# Nanobody substitutions against a SpoIIAA-like protein

The starting design is a nanobody (VHH) set against a SpoIIAA-like protein from Hymenobacter.

Target sequence: MNTVVYDSPGFTLIQDSCQEWLLLEWRGLHDATTIEQCCGIVLENVRRTRYTKILDDASEILDGWRETIDWIEKNFFRRLAAEGVQYVALVNAMDWPARQCMGTLLRHIEQPRVDMFDFDEVAQARTWLQAASTVPAR

Starting nanobody: QVQLVESGGGLVQAGGSLRLSCAASGILSRMNRVAWYRQDPGKQRALVARIRASGDILYDDSVKGRFTISRDNAKNTVHLQMNSLKPEDTAVYYCNALSLKLREFYWGQGTQVTVSS

Structure prediction before any mutation:
């Protein structure tokens, strides 16, 4: 069951209760403020659902976000891991500046386990995430 | 100016069908993402379905199996086939499109769907 729990022009958060993961759909232009706001909404919903898997679809992001890469690693991915997220399937952007930012971000992430898929590989991302083994959060 | 033109709304009895269409006017040549949203009185717009240029489709669970989103690349239009309509499907339906080439989102003006019991 796909429940849209938050929606805006640039970001949609979907709860997939059958797969027990959160689906993040990013699109368009973002700045540090909108990134921080949307990441906060994701963390709130991770705490609420206790889900350990995220499908993070950034395929439709425009431009770069170089100035926020460090913040995202430290304040989003590390906190996802601390809240019990174990796997993130990350779908890469089509737009070149965003792809460069994504590449830089991935070099810095230690936890949770993140695997990257190209913008046309959403089905492969779902399959990988379905197959991932998790330990219930305590 | 680029505008989205919605059509196909109207009044229908429960169990009936409607086909909504979304087409761009002007020089918008490619829509990377097209979505249908609904708005109930006093509520925020809610995503119903979206289709990407890749063909990737997402439905809200409340409409899965009853509604079908499709793309006509030759006409640069997107359709929402709404089958087995229920009174709770009554809402204003909006088309929303993203053009990465033009780097903008576009909204239509909405089309009313009314399902009588």
């Amino acid at each position: 069951m796909n429940t849209v729990v938050y929606d805006s022009p640039g970001f949609t958060l979907i709860q997939d209760s059958c797969q027990e993961w959160l689906l993040l759909e990013w699109r368009g232009l973002h700045d540090a403020t909108t990134i921080e706001q949307c990441c906060g909404i994701v963390l709130e919903n991770v705490r609420r659902t206790r889900y350990t898997k995220i499908l993070d679809d950034a395929s439709e992001i425009l431009d770069g976000w170089r100035e926020t890469i460090d913040w995202i690693e430290k304040n989003f991915f590390r906190r996802l891991a601390a809240e019990g997220v174990q796997y993130v399937a990350l779908v890469n952007a089509m737009d070149w500046p965003a792809r460069q930012c994504m590449g830089t971000l991935l070099r810095h992430i230690e936890q949770p386990r993140v695997d990257m898929f190209d913008f046309d590989e959403v089905a492969q991302a779902r399959t990988w995430l379905q197959a991932a083994s998790t330990v219930p959060a305590r | 100016q680029v505008q989205l033109v919605e059509s196909g709304g109207g009044l229908v009895q429960a169990g009936g069908s409607l086909r909504l269409s979304c087409a761009a006017s002007g020089i918008l040549s490619r829509m990377n993402r097209v979505a249908w949203y609904r708005q109930d009185p006093g509520k925020q717009r809610a995503l119903v379905a979206r289709i990407r240029a890749s063909g990737d489709i997402l439905y809200d669970d409340s409409v899965k199996g009853r509604f079908t989103i499709s793309r006509d690349n030759a006409k640069n239009t997107v359709h929402l086939q709404m089958n087995s309509l229920k009174p709770e499907d009554t809402a204003v339906y909006y088309c929303n499109a993203l053009s990465l080439k033009l780097r903008e989102f576009y909204w239509g003006q909405g089309t009313q769907v009314t399902v009588s019991s």

Numbering runs sequentially along each chain, with no antibody scheme. All structures and outcomes here are computed predictions about the interface, not measurements.

The nanobody's CDR2 lies against the target's strands, with salt bridges from Arg50 to Glu25 and from Arg52 to Asp57 and Glu60. CDR3 covers target loops around Pro9, Leu62 and Met94, while Arg33 of CDR1 rests on the target's Arg27 and Glu60. From the framework, Tyr37 and Asp61 reach the target's N-terminal stretch.

## Step 1: R52Y and R103G

The binder's Arg52 pairs with the target's Asp57 and Glu60, and its Arg103 pairs with Asp63 while resting on Leu62. The predicted call on R52Y with R103G is worse. The variant cannot be placed reliably. Losing salt bridges in two loops at once may be the cause, and the starting design stays.

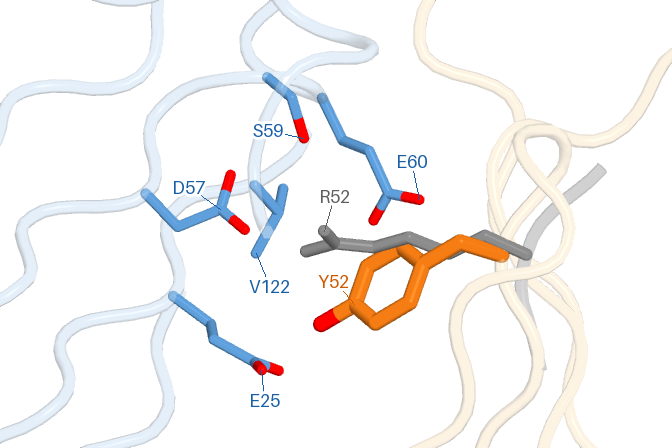
R52Y laid onto the earlier design's pose near Asp57 and Glu60, with the old side chain gray, the new one orange and target residues blue. In every panel, a dashed line is a polar contact in that particular model; a bond that most other predictions lack is treated as absent in the text.

## Step 2: R50I and R103W

The binder's Arg50 bridges to the target's Glu25, and Arg103 to Asp63. It would seem that R50I with R103W leaves predicted affinity lower. No dependable binding mode emerges, perhaps because neither hydrophobic replacement can pair with a carboxylate. Both are dropped.

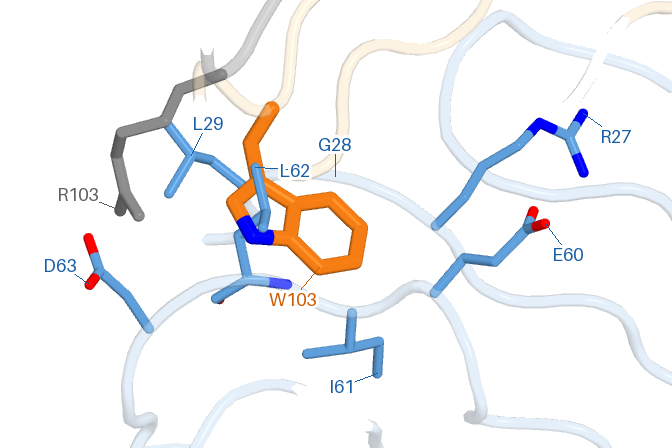
R103W laid onto the earlier design's pose near the target's Leu62 and Asp63.

## Step 3: R30P and E104R

Neither Arg30 in CDR1 nor Glu104 in CDR3 keeps a steady hold on the target. According to the structural model, R30P with E104R increases binding, and both are carried forward.

Pro30 stays clear, and Arg104 only grazes the target's Leu62. In the framework, Leu47 gains packing on the target's Asp7, while Asp61 loses its hydrogen bonds to Asn2. These contacts do not clearly explain the gain.

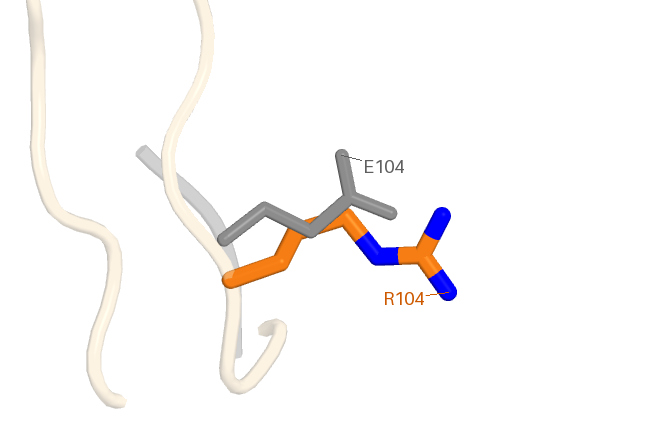
E104R, with no target residue close enough to be drawn.

## Step 4: L98I

Leu98 in CDR3 packs against the target's Glu60. With L98I, predicted binding weakens, so leucine stays. Ile98 touches the same residue, leaving the contacts uninformative. Branching closer to the backbone may fit this spot less well.

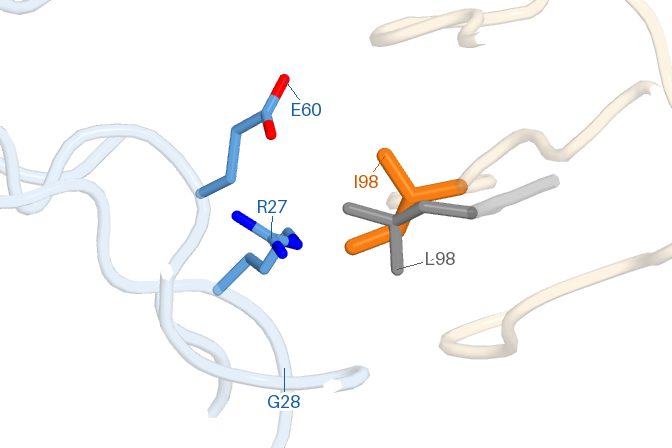
L98I beside the target's Arg27, Gly28 and Glu60.

## Step 5: L58R and K101A

Leu58 in CDR2 lies on the target's Val4 and Ile14, whereas Lys101 in CDR3 has no lasting partner. For L58R with K101A, the predicted direction of binding is upward, and both are kept.

Arg58 still packs on Ile14 and adds a salt bridge to the target's Glu25, which no longer has the binder's Asp56 close by. Ala101 makes no steady contact. Better charge pairing may help, but the two substitutions are not tested apart.

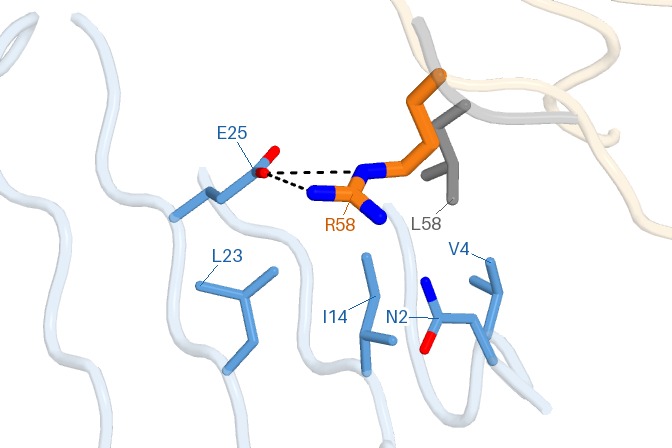
L58R near the target's Val4, Ile14 and Glu25.

## Step 6: L100S and R103Y

In CDR3, Leu100 packs on the target's Glu60, Leu62 and Met94, and Arg103 now bridges to both Asp63 and Asp95. Relative to the best design so far, L100S with R103Y is predicted to bind far worse and is discarded. Its placement is uncertain, plausibly because hydrophobic packing and charge pairing are removed from the same loop.

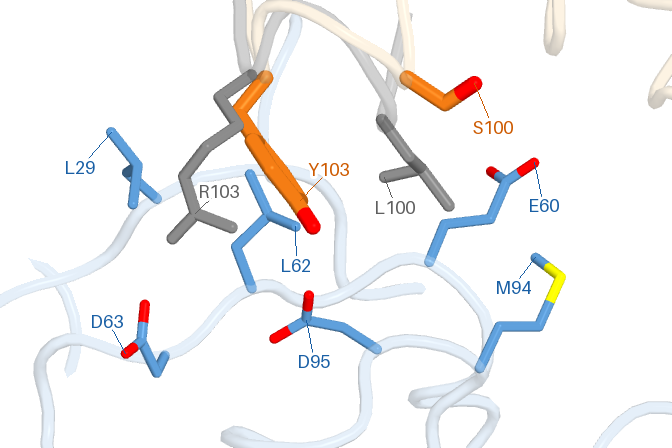
L100S and R103Y laid onto the earlier design's pose near the target's Leu62, Asp63, Met94 and Asp95.

## Step 7: A53S and F105A

Ala53 in CDR2 has no steady contact, while Phe105 in CDR3 covers the target's Pro9, Gly10, Arg27 and Gly28. The modelled call on A53S with F105A is far worse, and neither is kept.

Neither new residue holds on to the target. Proline and glycines offer a shallow surface well suited to a flat ring, so its removal is the likelier cause, though the serine may contribute.

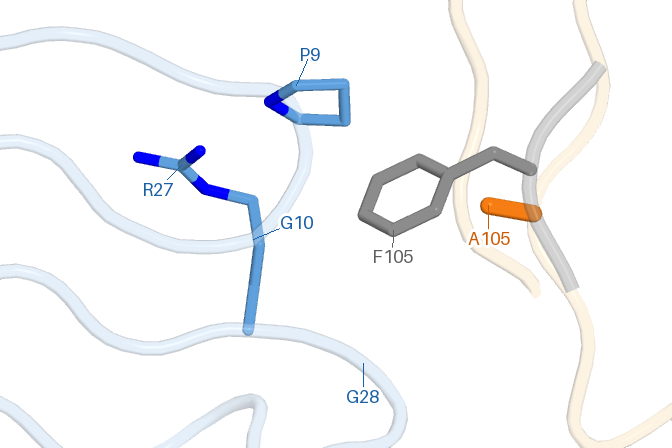
F105A opposite the target's Pro9, Gly10, Arg27 and Gly28.

## Step 8: R33T

The binder's Arg33 packs against the target's Arg27, putting two positive charges together. It would seem that R33T leaves predicted affinity far higher, and it joins the best design so far.

Thr33 keeps the packing and hydrogen-bonds to the target's Glu60, including through its backbone. Nearby, the binder's Arg50 swaps its bridge to Glu25 for one to Asp7 and moves against Arg27. The short, neutral side chain probably relieves repulsion at position 33 while fitting closely enough to bond with Glu60.

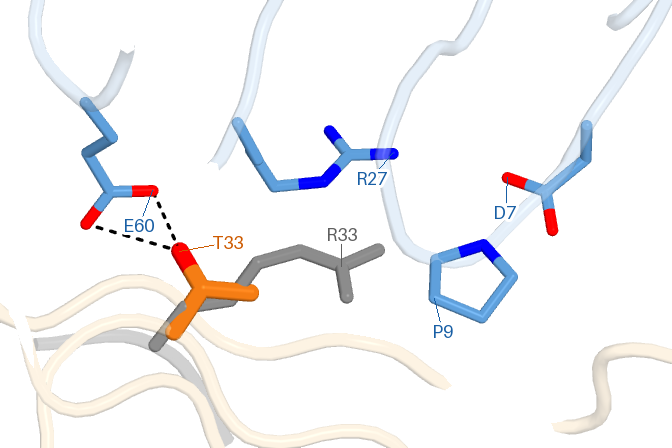
R33T near the target's Arg27 and Glu60.

## Step 9: L100Y and R103F

The binder's Leu100 sits on the target's Glu60, Leu62 and Met94, with Arg103 paired to Asp63 and Asp95. With L100Y and R103F, predicted binding weakens sharply, and the pair is set aside.

Tyr100 keeps the packing and adds a hydrogen bond to Glu60's backbone. Phe103 touches Leu62 but forms no salt bridges, and Thr33 loses its backbone bond to Glu60. The losses apparently outweigh the new bond.

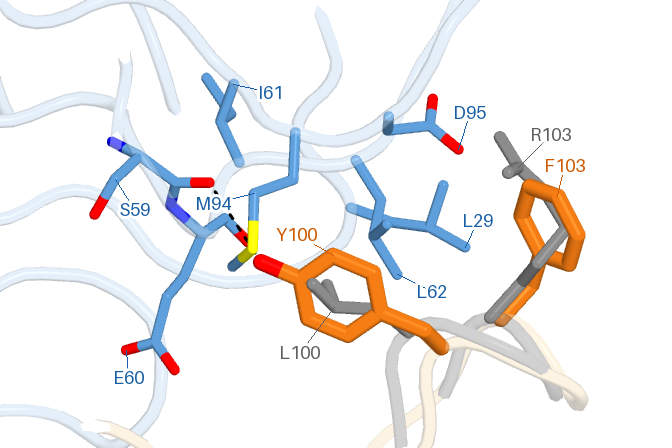
L100Y and R103F near the target's Glu60, Leu62, Met94 and Asp95.

## Step 10: R103W

The binder's Arg103 lies along the target's Leu62 and pairs with Asp63 and Asp95. For R103W alone, computed binding heads steeply downward, so arginine stays.

Trp103 packs on the target's Leu29, Leu62 and Asp63 but leaves both aspartates without their salt bridges. As the only substitution, it suggests that wider packing cannot replace positive charge here.

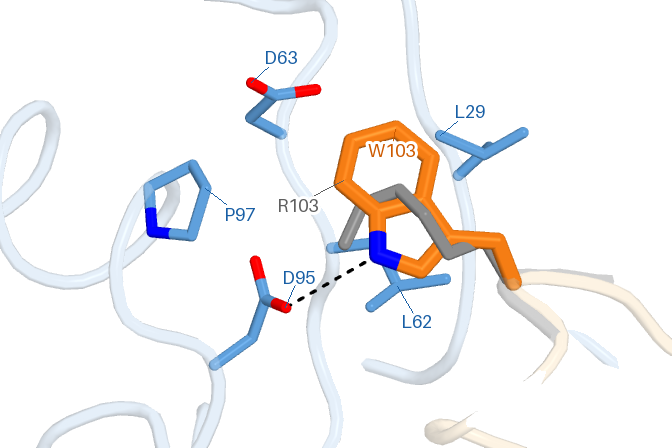
R103W among the target's Leu29, Leu62, Asp63 and Asp95.

## Step 11: T33N and F105W

The binder's Thr33 touches the target's Arg27 and bonds to Glu60, while Phe105 covers Pro9, Gly10, Arg27 and Gly28. Against the best design so far, T33N with F105W is expected to bind worse and is not retained.

Asn33 still hydrogen-bonds to Glu60 but loses the backbone bond and the Arg27 packing. Trp105 loses Gly10. The binder's Ala53 gains a backbone bond to Glu60, yet either larger side chain may spoil the fit.

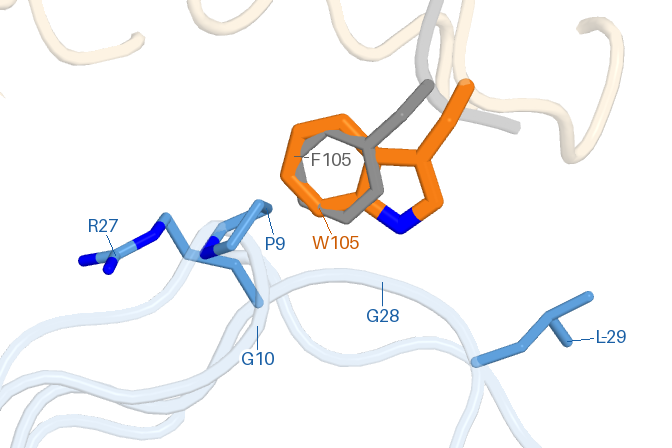
F105W over the target's Pro9, Gly10, Arg27 and Gly28.

## Step 12: L98S and F105Y

The binder's Leu98 rests on the target's Glu60, and Phe105 on the patch around Pro9 and Gly28. The predicted call on L98S with F105Y is far worse, so both are dropped. The model finds no trustworthy arrangement. Serine offers less packing and tyrosine adds a hydroxyl that may be hard to accommodate, but their effects cannot be separated.

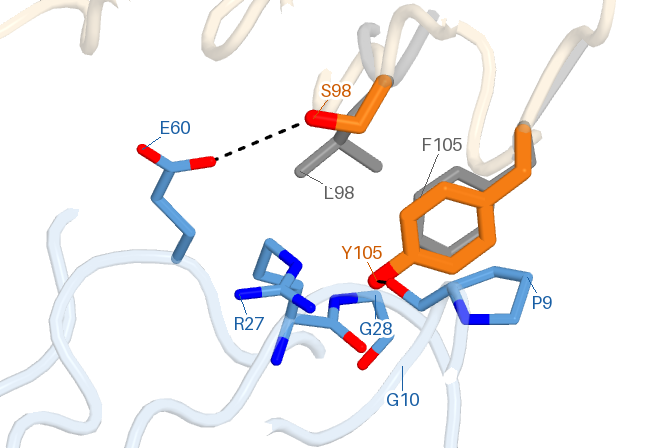
L98S and F105Y near the target's Pro9, Arg27, Gly28 and Glu60.

## Step 13: I57T and R58L

In CDR2, Ile57 has no steady contact, while Arg58 touches the target's Ile14 and bridges to Glu25. It would seem that I57T with R58L leaves predicted affinity higher, and both are carried forward.

Thr57 stays off the target. Leu58 packs on Val4 and Ile14 again, framework Leu47 and Tyr37 gain packing on Val4 and Asp7 respectively, and Arg50 returns to Glu25. With that acid still paired, leucine may be free to serve the hydrophobic patch. Both directions at position 58 have accompanied predicted gains, so context or the partner substitutions probably matter.

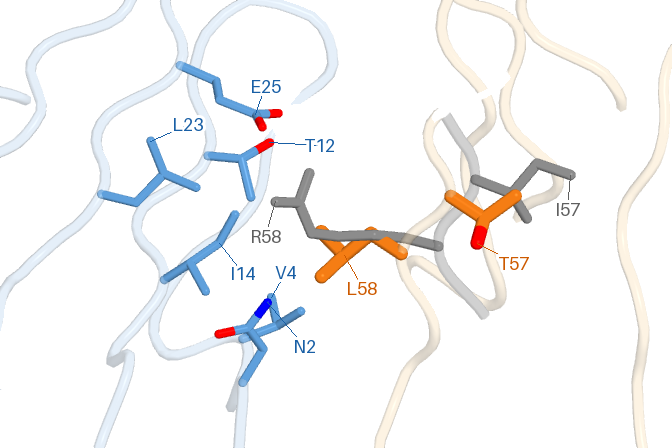
I57T and R58L near the target's Val4, Ile14 and Glu25.

## Step 14: N32F and T33F

In CDR1, Asn32 brushes the target's Glu60 and Met94, and Thr33 bonds to Glu60 while touching Arg27. According to the structural model, N32F with T33F greatly decreases binding, and neither is kept.

Phe32 only skims Glu60. Phe33 packs on Arg27 and Glu60 without either hydrogen bond. Although the binder's Arg52 and Ala53 gain polar contacts with Glu60, two bulky rings seem poorly suited to this charged spot.

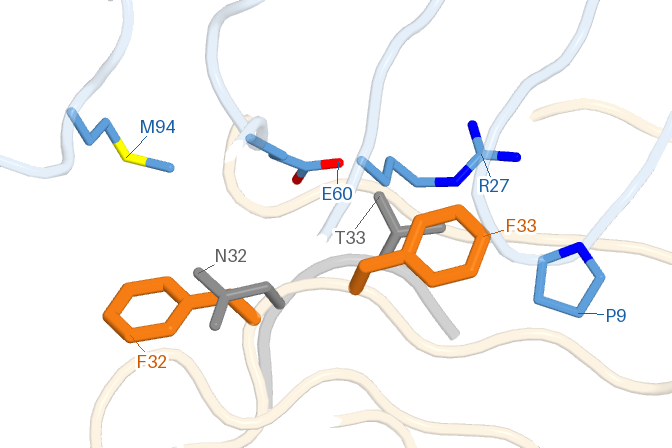
N32F and T33F near the target's Arg27, Glu60 and Met94.

## Step 15: T33N and R103N

The binder's Thr33 bonds to the target's Glu60, and Arg103 bridges to Asp63 and Asp95. With T33N and R103N, modelled binding weakens greatly, and the pair is discarded.

Asn33 keeps a hydrogen bond to Glu60 but again lacks the backbone one. Asn103 retains only the Leu62 packing, which suggests that polarity without charge is insufficient, though both substitutions may contribute.

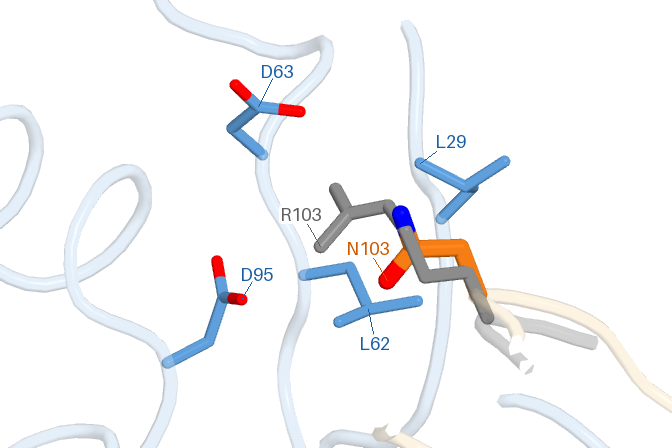
R103N near the target's Leu62, Asp63 and Asp95.

## Step 16: L100Y and R103M

The binder's Leu100 covers the target's Glu60, Leu62 and Met94, and Arg103 pairs with Asp63 and Asp95. For L100Y with R103M, predicted binding moves far downward, so neither is adopted.

Tyr100 loses Glu60, and the binder's Leu98 slips off Arg27 and Glu60. Met103 packs on the target's Leu29 and Leu62. Methionine mimics arginine's flexible stem without its charge, so the missing salt bridges are again a likely factor.

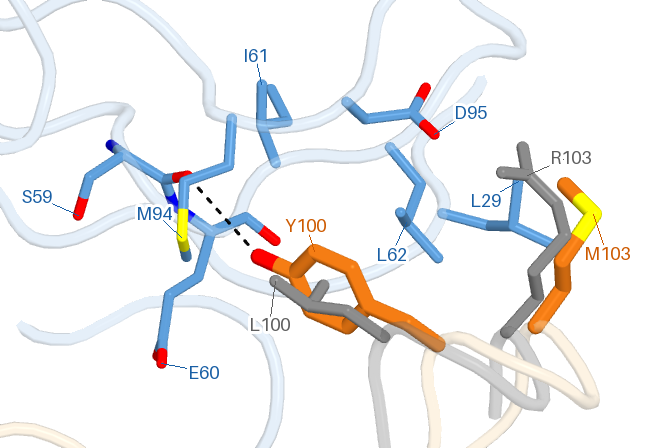
L100Y and R103M near the target's Leu29, Glu60, Leu62 and Met94.

## Step 17: L98Y and R103E

The binder's Leu98 packs on the target's Arg27 and Glu60, while Arg103 bridges to Asp63 and Asp95. Relative to the best design so far, L98Y with R103E probably binds far worse in the model and is dropped.

Tyr98 trades Arg27 for Gly28 and hydrogen-bonds to Glu60's backbone. Glu103 still touches Leu62 but puts a negative charge beside Asp95, likely turning attraction into repulsion.

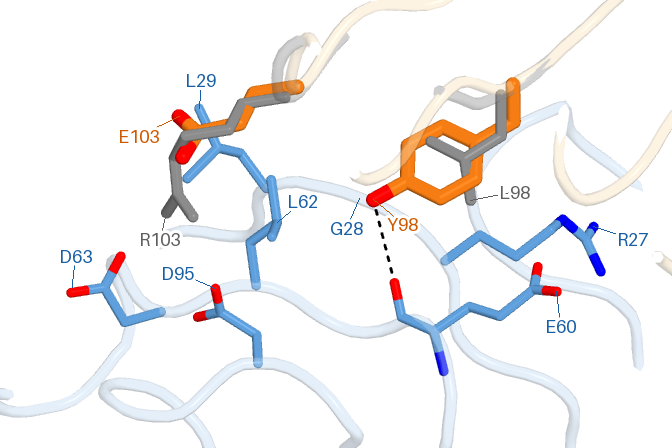
L98Y and R103E near the target's Gly28, Glu60, Leu62 and Asp95.

## The final design

The best design overall comes from step 13. It carries R30P, R33T, I57T, K101A and E104R, with position 58 back at leucine. It is predicted to bind far better than the start, with a confidently modelled interface.

Final nanobody: QVQLVESGGGLVQAGGSLRLSCAASGILSPMNTVAWYRQDPGKQRALVARIRASGDTLYDDSVKGRFTISRDNAKNTVHLQMNSLKPEDTAVYYCNALSLALRRFYWGQGTQVTVSS

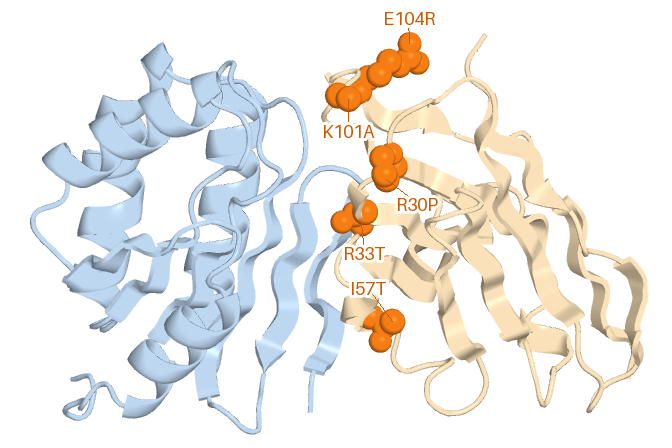
The final complex, with the target pale blue, the binder pale orange and side chains that differ from the start as orange spheres.

## What this target wants

The predictions favor a small polar residue at binder position 33, where threonine touches the target's Arg27 and hydrogen-bonds to Glu60. They favor arginine at 103, facing Asp63 and Asp95. These two preferences rest on single substitutions, as does that for leucine over isoleucine at 98.

Less directly, they favor the binder's Phe105 over the Pro9 and Gly28 patch, Leu100 against Leu62 and Met94, and Arg50 and Arg52 facing Glu25 and Asp57. Position 58 accepts leucine or arginine against the target's Ile14, while framework Tyr37 and Leu47 cover Asp7 and Val4.

The predictions argue against arginine at 33, bulky rings at 32 and 33 together, and a neutral or acidic residue at 103. Every variant replacing Leu100 or Phe105 also fares worse, though always alongside another substitution. On this surface, added aromatic bulk is not expected to repay lost salt bridges or hydrogen bonds.